Reading an interface around a tryptophan: single substitutions in a three-helix contact surface

The most distinctive residue at this site is W66, a tryptophan on a strand of the target, an amino acid aminotransferase from the Bacteroidota/Chlorobiota group. Positive charge surrounds it: K62 and K63 in a loop, R78 and K80 on strands. Nearby loops add C60, C65, Y84 and F87, plus one acidic residue, D83.

Target sequence: MKKLVVAFALFLVSSWVMAQKQYGEKITEANAVAVSELPKLMQGKKTLDTKLTGKIESVCQKKGCWMQLDLGNGQKMRVKFKDYAFFVPKDAAGKQVIIEGVASKETIDVATQKHYAEDAKKSKEEIAKITQSKEELSFEAKGVIIK

The binder is a 94-residue helical minibinder. Most of its contacts come from helix 3, where D45 forms a salt bridge with the target's R78, E46 hydrogen-bonds to W66, and A49 and A52 lie against C65, F87 and Y84. K33 on helix 2 pairs with D83, and E86 on helix 4 pairs with K63.

Starting binder sequence: SSKKFRREVLRLADKLLKKVRKAVKKGDLKKLKKAFKKLMKGASDEIKAAVAEVFNAAKKIIKKKGSLTDKDIKELKKLAKETAKEMSDPDDDQ

Folding the sequences together gives this model.
């Protein structure tokens, strides 16, 4: 009975390790909050140390230097990596992710929004609609798990 | 434009390496991260990532050897050129 339990436990651990990729500092999945809750958690705050889970919507196609997560409210959140010390695979879009680090709330002026839209190859019509500053959430991850 | 991106990466990398080299000679490395952040103010995420490749490579050399030789600086400038070129071209698999 003891030998059977040990063999079963070793098998489960091996399967688990093969299923995950870790980047940056080591983190765990424990206590991750759905990224869709972040806007509510950020009410009245400029920064928040937190651990989030969500789906990767897109990744920087040059070197994986950022990724974008969908907040579920029509907004996207750019995730950057602490000290640019690590990057994520360019083909990670669609995968579930755990990120731990610092969420920030910042005001993005019109000029900066237009610059981002030009880099994203938005149409002239879409760029012309950018007329007001907006608040955006961003995240600096110290560690990332991609499932 | 790709030319503008490469030119800005090389310009900022050159400024960065001058600051890093001075800090190594003075033995005052604690302020390098803050200096990097100040130098990168207003740069796109792609430019920041490209220059950070050079900065992180320089920090690895300093951690290993305690100094930056003229040969090290030459190789770091080569890395800046290669990184700028790589990041300004489309991936082959687009």
């Amino acid at each position: 009975m003891k030998k059977l339990v040990v063999a079963f436990a070793l098998f489960l651990v091996s399967s688990w390790v093969m299923a995950q990729k870790q980047y940056g500092e080591k983190i765990t999945e424990a206590n991750a909050v759905a990224v869709s809750e972040l806007p509510k958690l950020m009410q009245g705050k400029k920064t928040l140390d937190t651990k989030l889970t969500g789906k990767i919507e897109s990744v920087c196609q040059k070197k994986g230097c950022w990724m974008q997560l969908d907040l579920g409210n029509g907004q996207k959140m750019r995730v950057k990596f602490k000290d640019y010390a690590f990057f994520v695979p360019k083909d990670a879009a669609g995968k579930q992710v755990i990120i731990e680090g610092v969420a920030s709330k910042e005001t993005i002026d019109v000029a900066t929004q237009k610059h981002y839209a030009e880099d994203a190859k938005k149409s002239k019509e879409e760029i012309a609609k950018i007329t007001q500053s907006k608040e955006e959430l961003s995240f600096e991850a110290k560690g990332v798990i991609i499932k | 434009s790709s030319k503008k991106f490469r030119r800005e990466v090389l310009r900022l990398a050159d400024k960065l390496l001058k600051k890093v080299r001075k800090a190594v000679k003075k033995g005052d490395l604690k302020k390098l991260k803050k200096a990097f952040k100040k130098l990168m103010k207003g740069a796109s995420d792609e430019i920041k990532a490209a220059v950070a490749e050079v900065f992180n490579a320089a920090k690895k050399i300093i951690k290993k050897k305690g100094s930056l030789t003229d040969k090290d600086i030459k190789e770091l400038k080569k890395l800046a050129k290669e990184t700028a070129k790589e990041m300004s071209d489309p991936d082959d698999d687009q």

All structures and binding changes described here are computed, not measured, so whether any of these designs really binds is unknown. Each variant is compared with the baseline, the best design so far.

1. What happens when E46, on helix 3, becomes serine? E46S is predicted to impair binding, so the baseline stays as it is. Glutamate touches the target's K62 and hydrogen-bonds to W66; serine still touches K62 but loses the W66 bond. The binder's N56 also loses its hydrogen bond to the backbone of D83. A likely reason is that serine is short and uncharged, a poor replacement for an acid beside a lysine.

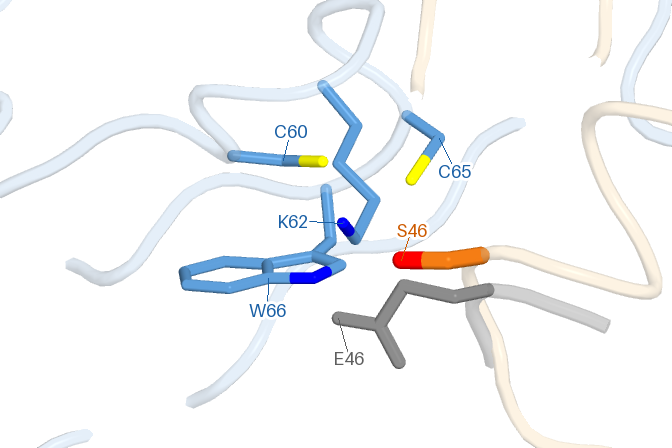
E46S in close-up, with the old side chain in gray, the new one in orange and the target's C60, K62, C65 and W66 in blue. In every panel, a dashed line is a polar contact in that particular model; the description keeps to bonds found in a majority of the models.

2. Does reversing a charge at K64, further along helix 3, matter? K64E is predicted to be tolerated, with binding about the same, and the baseline is kept. Neither lysine nor glutamate makes a steady contact with the target, which probably explains the small effect.

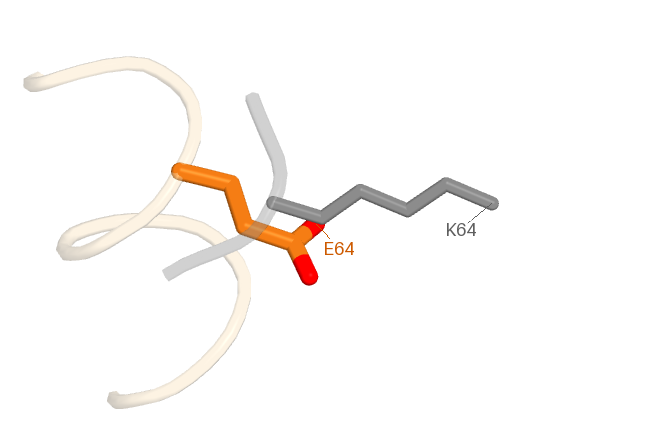
K64E in close-up; no target residue is close enough to be drawn.

3. What does one extra carbon do at D91, in the loop near the binder's end? Predicted affinity barely moves with D91E, and the baseline remains. The acid is kept, and neither version holds a steady contact with the target, so there is little here for the substitution to disturb.

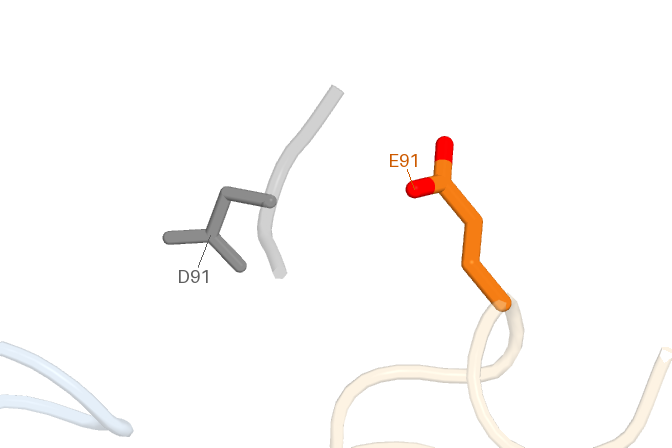
D91E in close-up, the old binder laid onto the new pose; no target residue is close enough to be drawn.

4. Can A49, on helix 3, give way to a large aromatic residue? A49Y is predicted to be damaging, and the baseline is unchanged. Alanine sits against the target's C65 and F87. With tyrosine the model finds no placement it can trust, so the new contacts cannot be read. Tyrosine's bulk may simply be too much where so small a side chain fits.

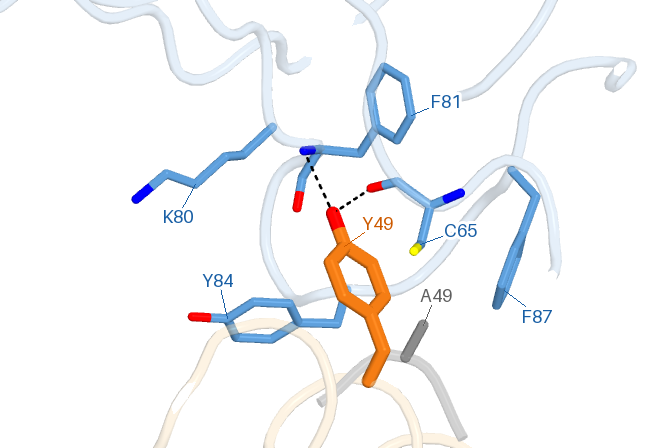
A49Y in close-up, with the target's C65, K80, F81, Y84 and F87.

5. What if K48, on helix 3, trades its charge for an amide? Predicted affinity rises with K48Q, which becomes part of the baseline. Lysine lies along the target's Y84 but brings its positive charge close to that of K80. Glutamine keeps the Y84 contact, adds a hydrogen bond to it and carries no charge. Relief from the repulsion plausibly contributes.

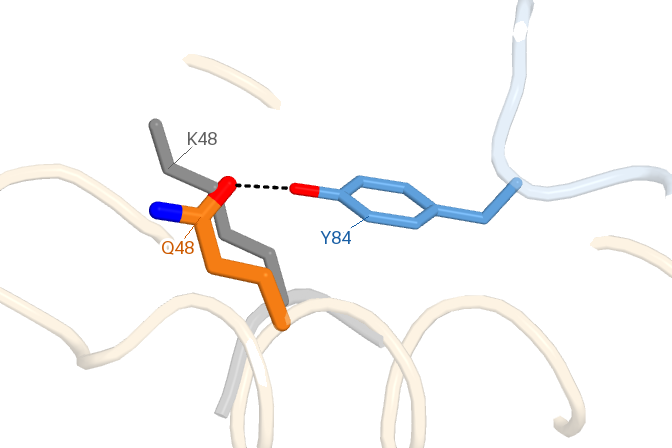
K48Q in close-up, with the target's Y84.

6. Would a greasy side chain do as well at the same position? Q48L is predicted to impair binding, and the baseline keeps its glutamine. Leucine still rests on the target's Y84 but cannot form the hydrogen bond, and E46 loses its contact with C60. Removing lysine's charge is therefore not the whole story: a polar side chain seems to suit this spot better than an oily one.

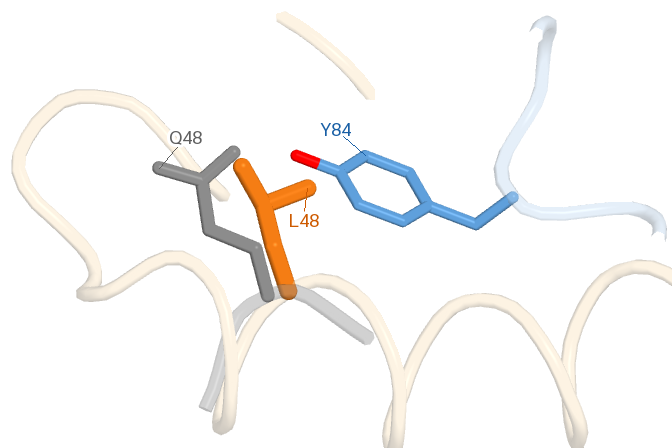
Q48L in close-up, with the target's Y84.

7. Is any acid good enough at D45, on helix 3? With D45E, predicted affinity falls, and aspartate stays in the baseline. Aspartate forms salt bridges with the target's R78 and K80 while touching W66 and K80. Glutamate keeps those touches and gains a hydrogen bond to Y84, but both salt bridges disappear. A new one between the binder's D92 and K62 does not make up for them. The charge is unchanged, so the longer side chain is the likely problem.

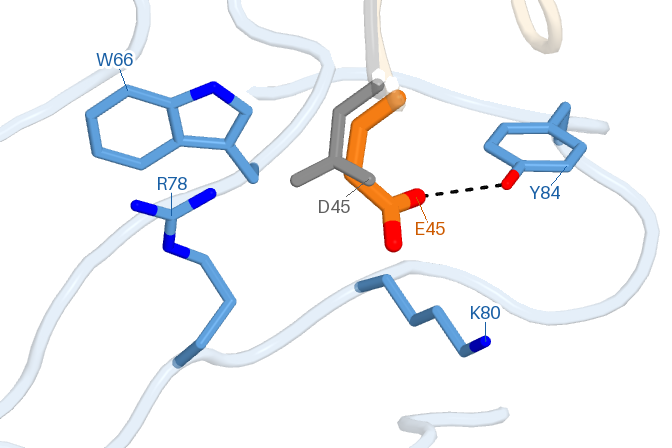
D45E in close-up, with the target's W66, R78, K80 and Y84.

8. Does a new acid help at T83, on helix 4? T83D is predicted to leave binding about the same, and the baseline keeps threonine. Threonine only grazes the target's K63, whereas aspartate forms a salt bridge with it, and the binder's E53 gains a contact with F87. More contacts do not mean a predicted gain here, perhaps because the binder's E86 already offers K63 an acidic partner.

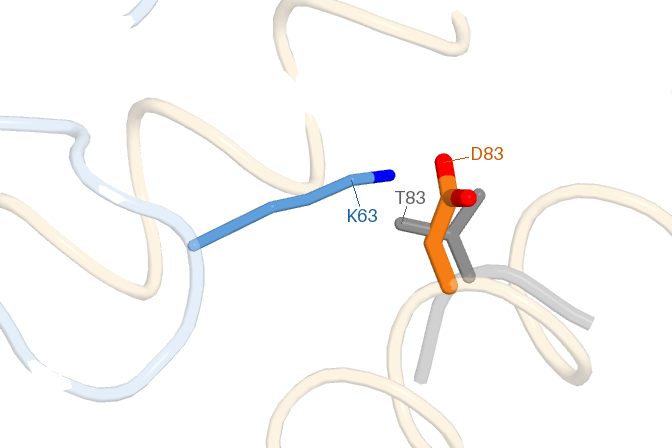
T83D in close-up, with the target's K63.

9. How does A49 respond to a long, charged side chain? A49K is predicted to be severely damaging, and alanine remains in the baseline. In the baseline, alanine nestles against the target's C65, Y84 and F87. The lysine variant yields no dependable complex, so its contacts stay unknown. As with tyrosine at this position, size is a plausible culprit, and lysine also adds positive charge to a site already rich in it.

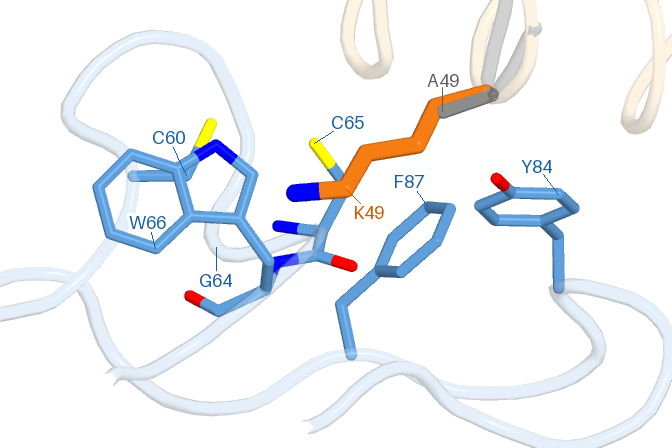
A49K in close-up, the variant laid onto the earlier design's pose, with the target's C60, G64, C65, W66, Y84 and F87.

10. What if E46 keeps its length and loses only its charge? Predicted affinity falls sharply with E46Q, and the baseline holds on to glutamate. That glutamate touches the target's C60, K62 and C65 and hydrogen-bonds to W66. For glutamine the model offers no reliable arrangement. Since the two side chains are nearly the same size, the missing negative charge is the likeliest cause.

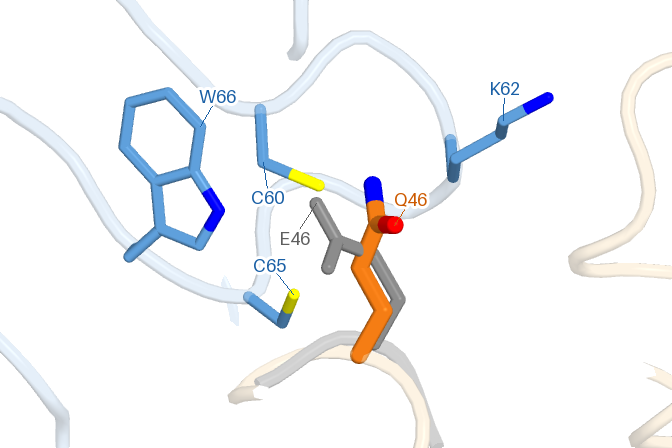
E46Q in close-up, with the target's C60, K62, C65 and W66.

11. Could an aromatic ring take over at E46? E46Y is predicted to impair binding badly, so the baseline does not change. Tyrosine still touches the target's C60, K62 and C65, but the hydrogen bond to W66 is gone, and the binder's F5 no longer reaches K62. Contact area alone apparently cannot stand in for an acid beside lysine.

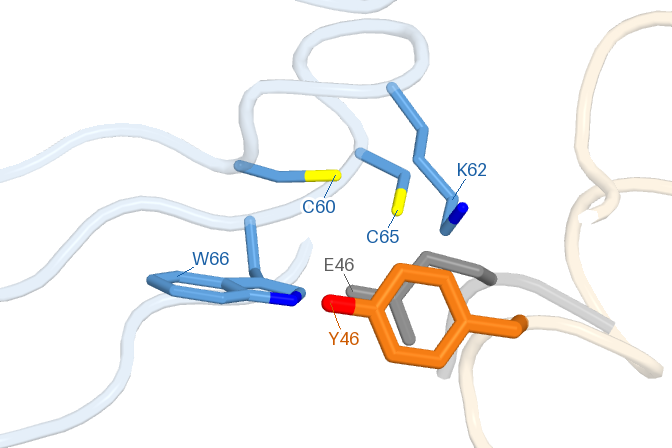
E46Y in close-up, with the target's C60, K62, C65 and W66.

12. What does adding a hydroxyl to F36, on helix 2, do? F36Y is predicted to improve binding and is carried into the baseline. The contacts do not explain why. Phenylalanine has no steady contact with the target, and tyrosine only brushes Y84. Meanwhile Q48 loses its hydrogen bond to Y84, and M87 loses its contact with K62.

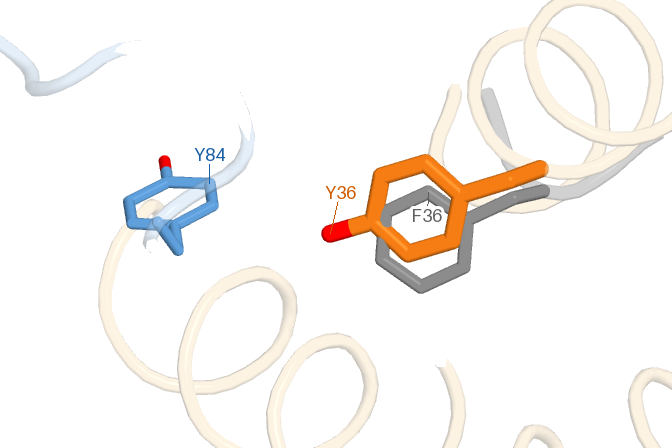
F36Y in close-up, with the target's Y84.

13. Can E53, on helix 3, do without its charge? E53Q is predicted to be advantageous, and the baseline now carries glutamine here. Glutamate forms a salt bridge with the target's K63; glutamine gives that up and hydrogen-bonds to the backbone of Y84 instead. The new bond may be worth more than the lost one, since E86 still pairs with K63.

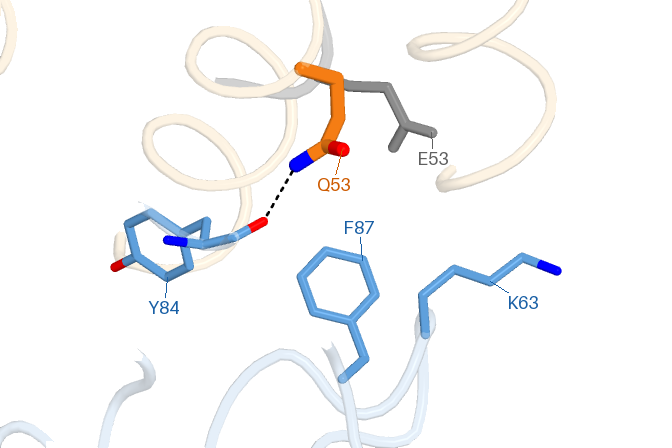
E53Q in close-up, with the target's K63, Y84 and F87.

14. Is there room for a tyrosine at A52, on helix 3? A52Y is predicted to be severely damaging, and the baseline keeps alanine. The new ring touches the target's D83 and Y84 and hydrogen-bonds to D83. Around it, though, K33 loses its salt bridge with D83, N56 its hydrogen bond to the D83 backbone, and Q48 its contact with Y84. The bulky side chain probably displaces its neighbors.

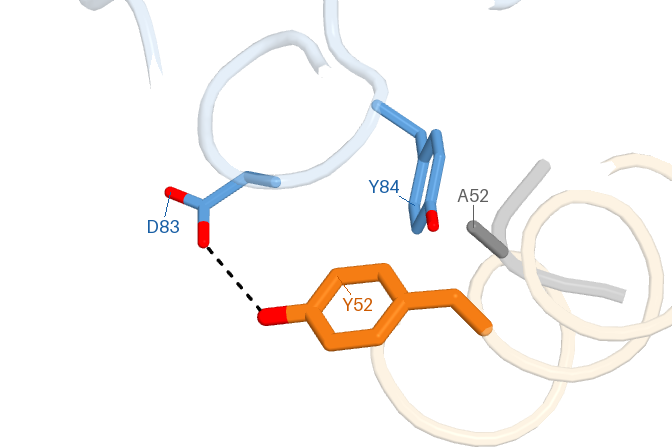
A52Y in close-up, with the target's D83 and Y84.

15. Does a branched, oily residue suit E46? With E46I, predicted affinity falls, and the baseline is retained. Isoleucine still meets the target's K62 and C65 but loses C60 and the hydrogen bond to W66. The whole pose shifts, and K33 loses its salt bridge with D83. An uncharged, nonpolar side chain is an unlikely match for a lysine.

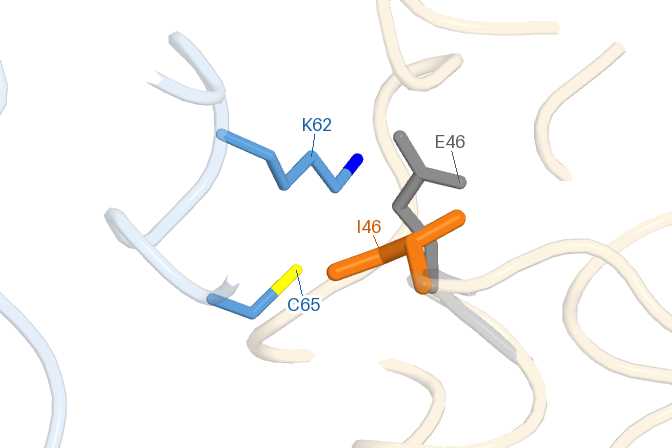
E46I in close-up, the old binder laid onto the new pose, with the target's K62 and C65.

16. Does E46Y behave differently now that the baseline contains Y36 and Q53? It is again predicted to impair binding severely, and glutamate stays. Tyrosine keeps the contacts with the target's C60, K62 and C65 and again lacks the hydrogen bond to W66. No loss at F5 appears this time, so that earlier loss is not needed to account for the drop. The missing acid remains the simplest explanation.

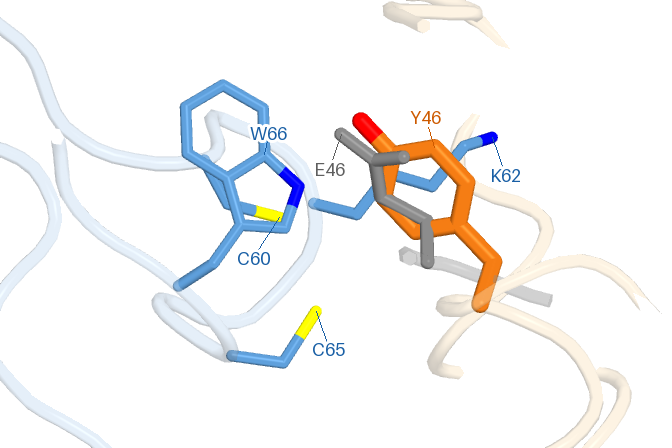
E46Y in close-up on the later baseline, with the target's C60, K62, C65 and W66.

17. What if D45 becomes leucine, of similar size but without charge? D45L is predicted to impair binding, leaving the baseline as it was. Leucine touches the target's W66 and R78, but the salt bridges with R78 and K80 are lost. Q48 regains its hydrogen bond to Y84, which does not compensate. An oily side chain cannot answer two positive charges.

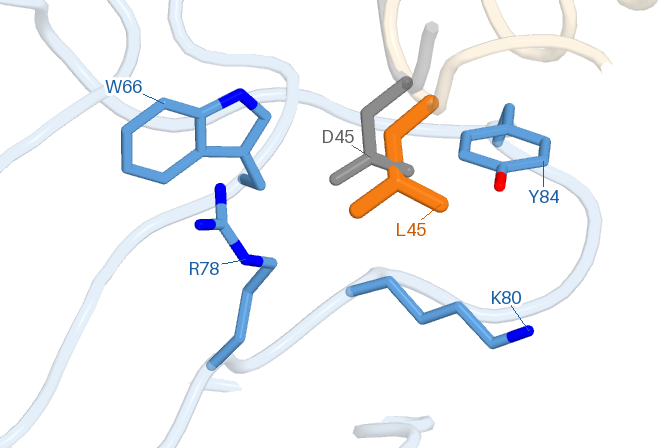
D45L in close-up, with the target's W66, R78, K80 and Y84.

The best design overall is the starting binder with K48Q/F36Y/E53Q, and its predicted affinity is far above that of the start.

Final binder sequence: SSKKFRREVLRLADKLLKKVRKAVKKGDLKKLKKAYKKLMKGASDEIQAAVAQVFNAAKKIIKKKGSLTDKDIKELKKLAKETAKEMSDPDDDQ

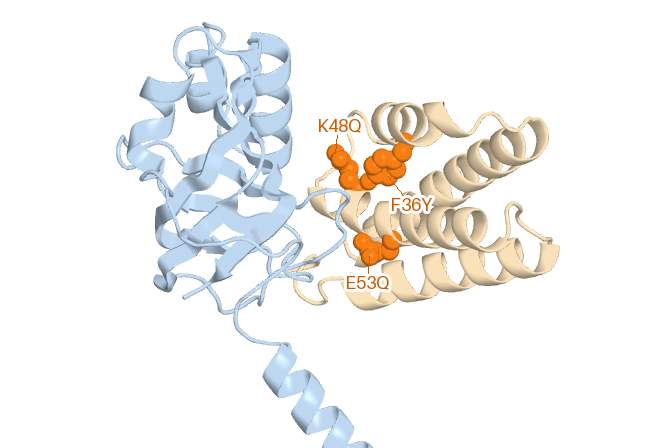
The whole final complex, with the target in pale blue, the binder in pale orange and the side chains that differ from the start as orange spheres.

What does this target want from a binder? The predictions favor acids placed precisely against its positive patch. At position 45 they favor aspartate, which pairs with R78 and K80; glutamate is predicted to be worse despite its charge, and so is leucine. At 46 they favor glutamate, beside K62 and bonded to W66. Serine, glutamine, tyrosine and isoleucine all lack the charge, and all are predicted to be worse.

Where helix 3 lies closest to the loops, the predictions favor small side chains. Alanine at 49 fits against C65, Y84 and F87, and alanine at 52 fits against Y84. The larger residues tried there, tyrosine at both positions and lysine at 49, are predicted to be damaging.

Near Y84, they favor neutral, polar glutamine at 48 and 53. At 48 it is preferred to both lysine and leucine, though its hydrogen bond to Y84 comes and goes, so that bond cannot be the full reason. Tyrosine at 36 is also favored, for reasons the contacts leave open.

K33, N56 and E86 hold polar contacts with D83 and K63 in the final model. They were never varied, so keeping them is cautious rather than proven advice. Positions 64, 83 and 91 appear tolerant of the changes tried. What to avoid, on these predictions, is bulk at 49 and 52, lost charge at 45 and 46, and the assumption that an extra contact always means stronger binding.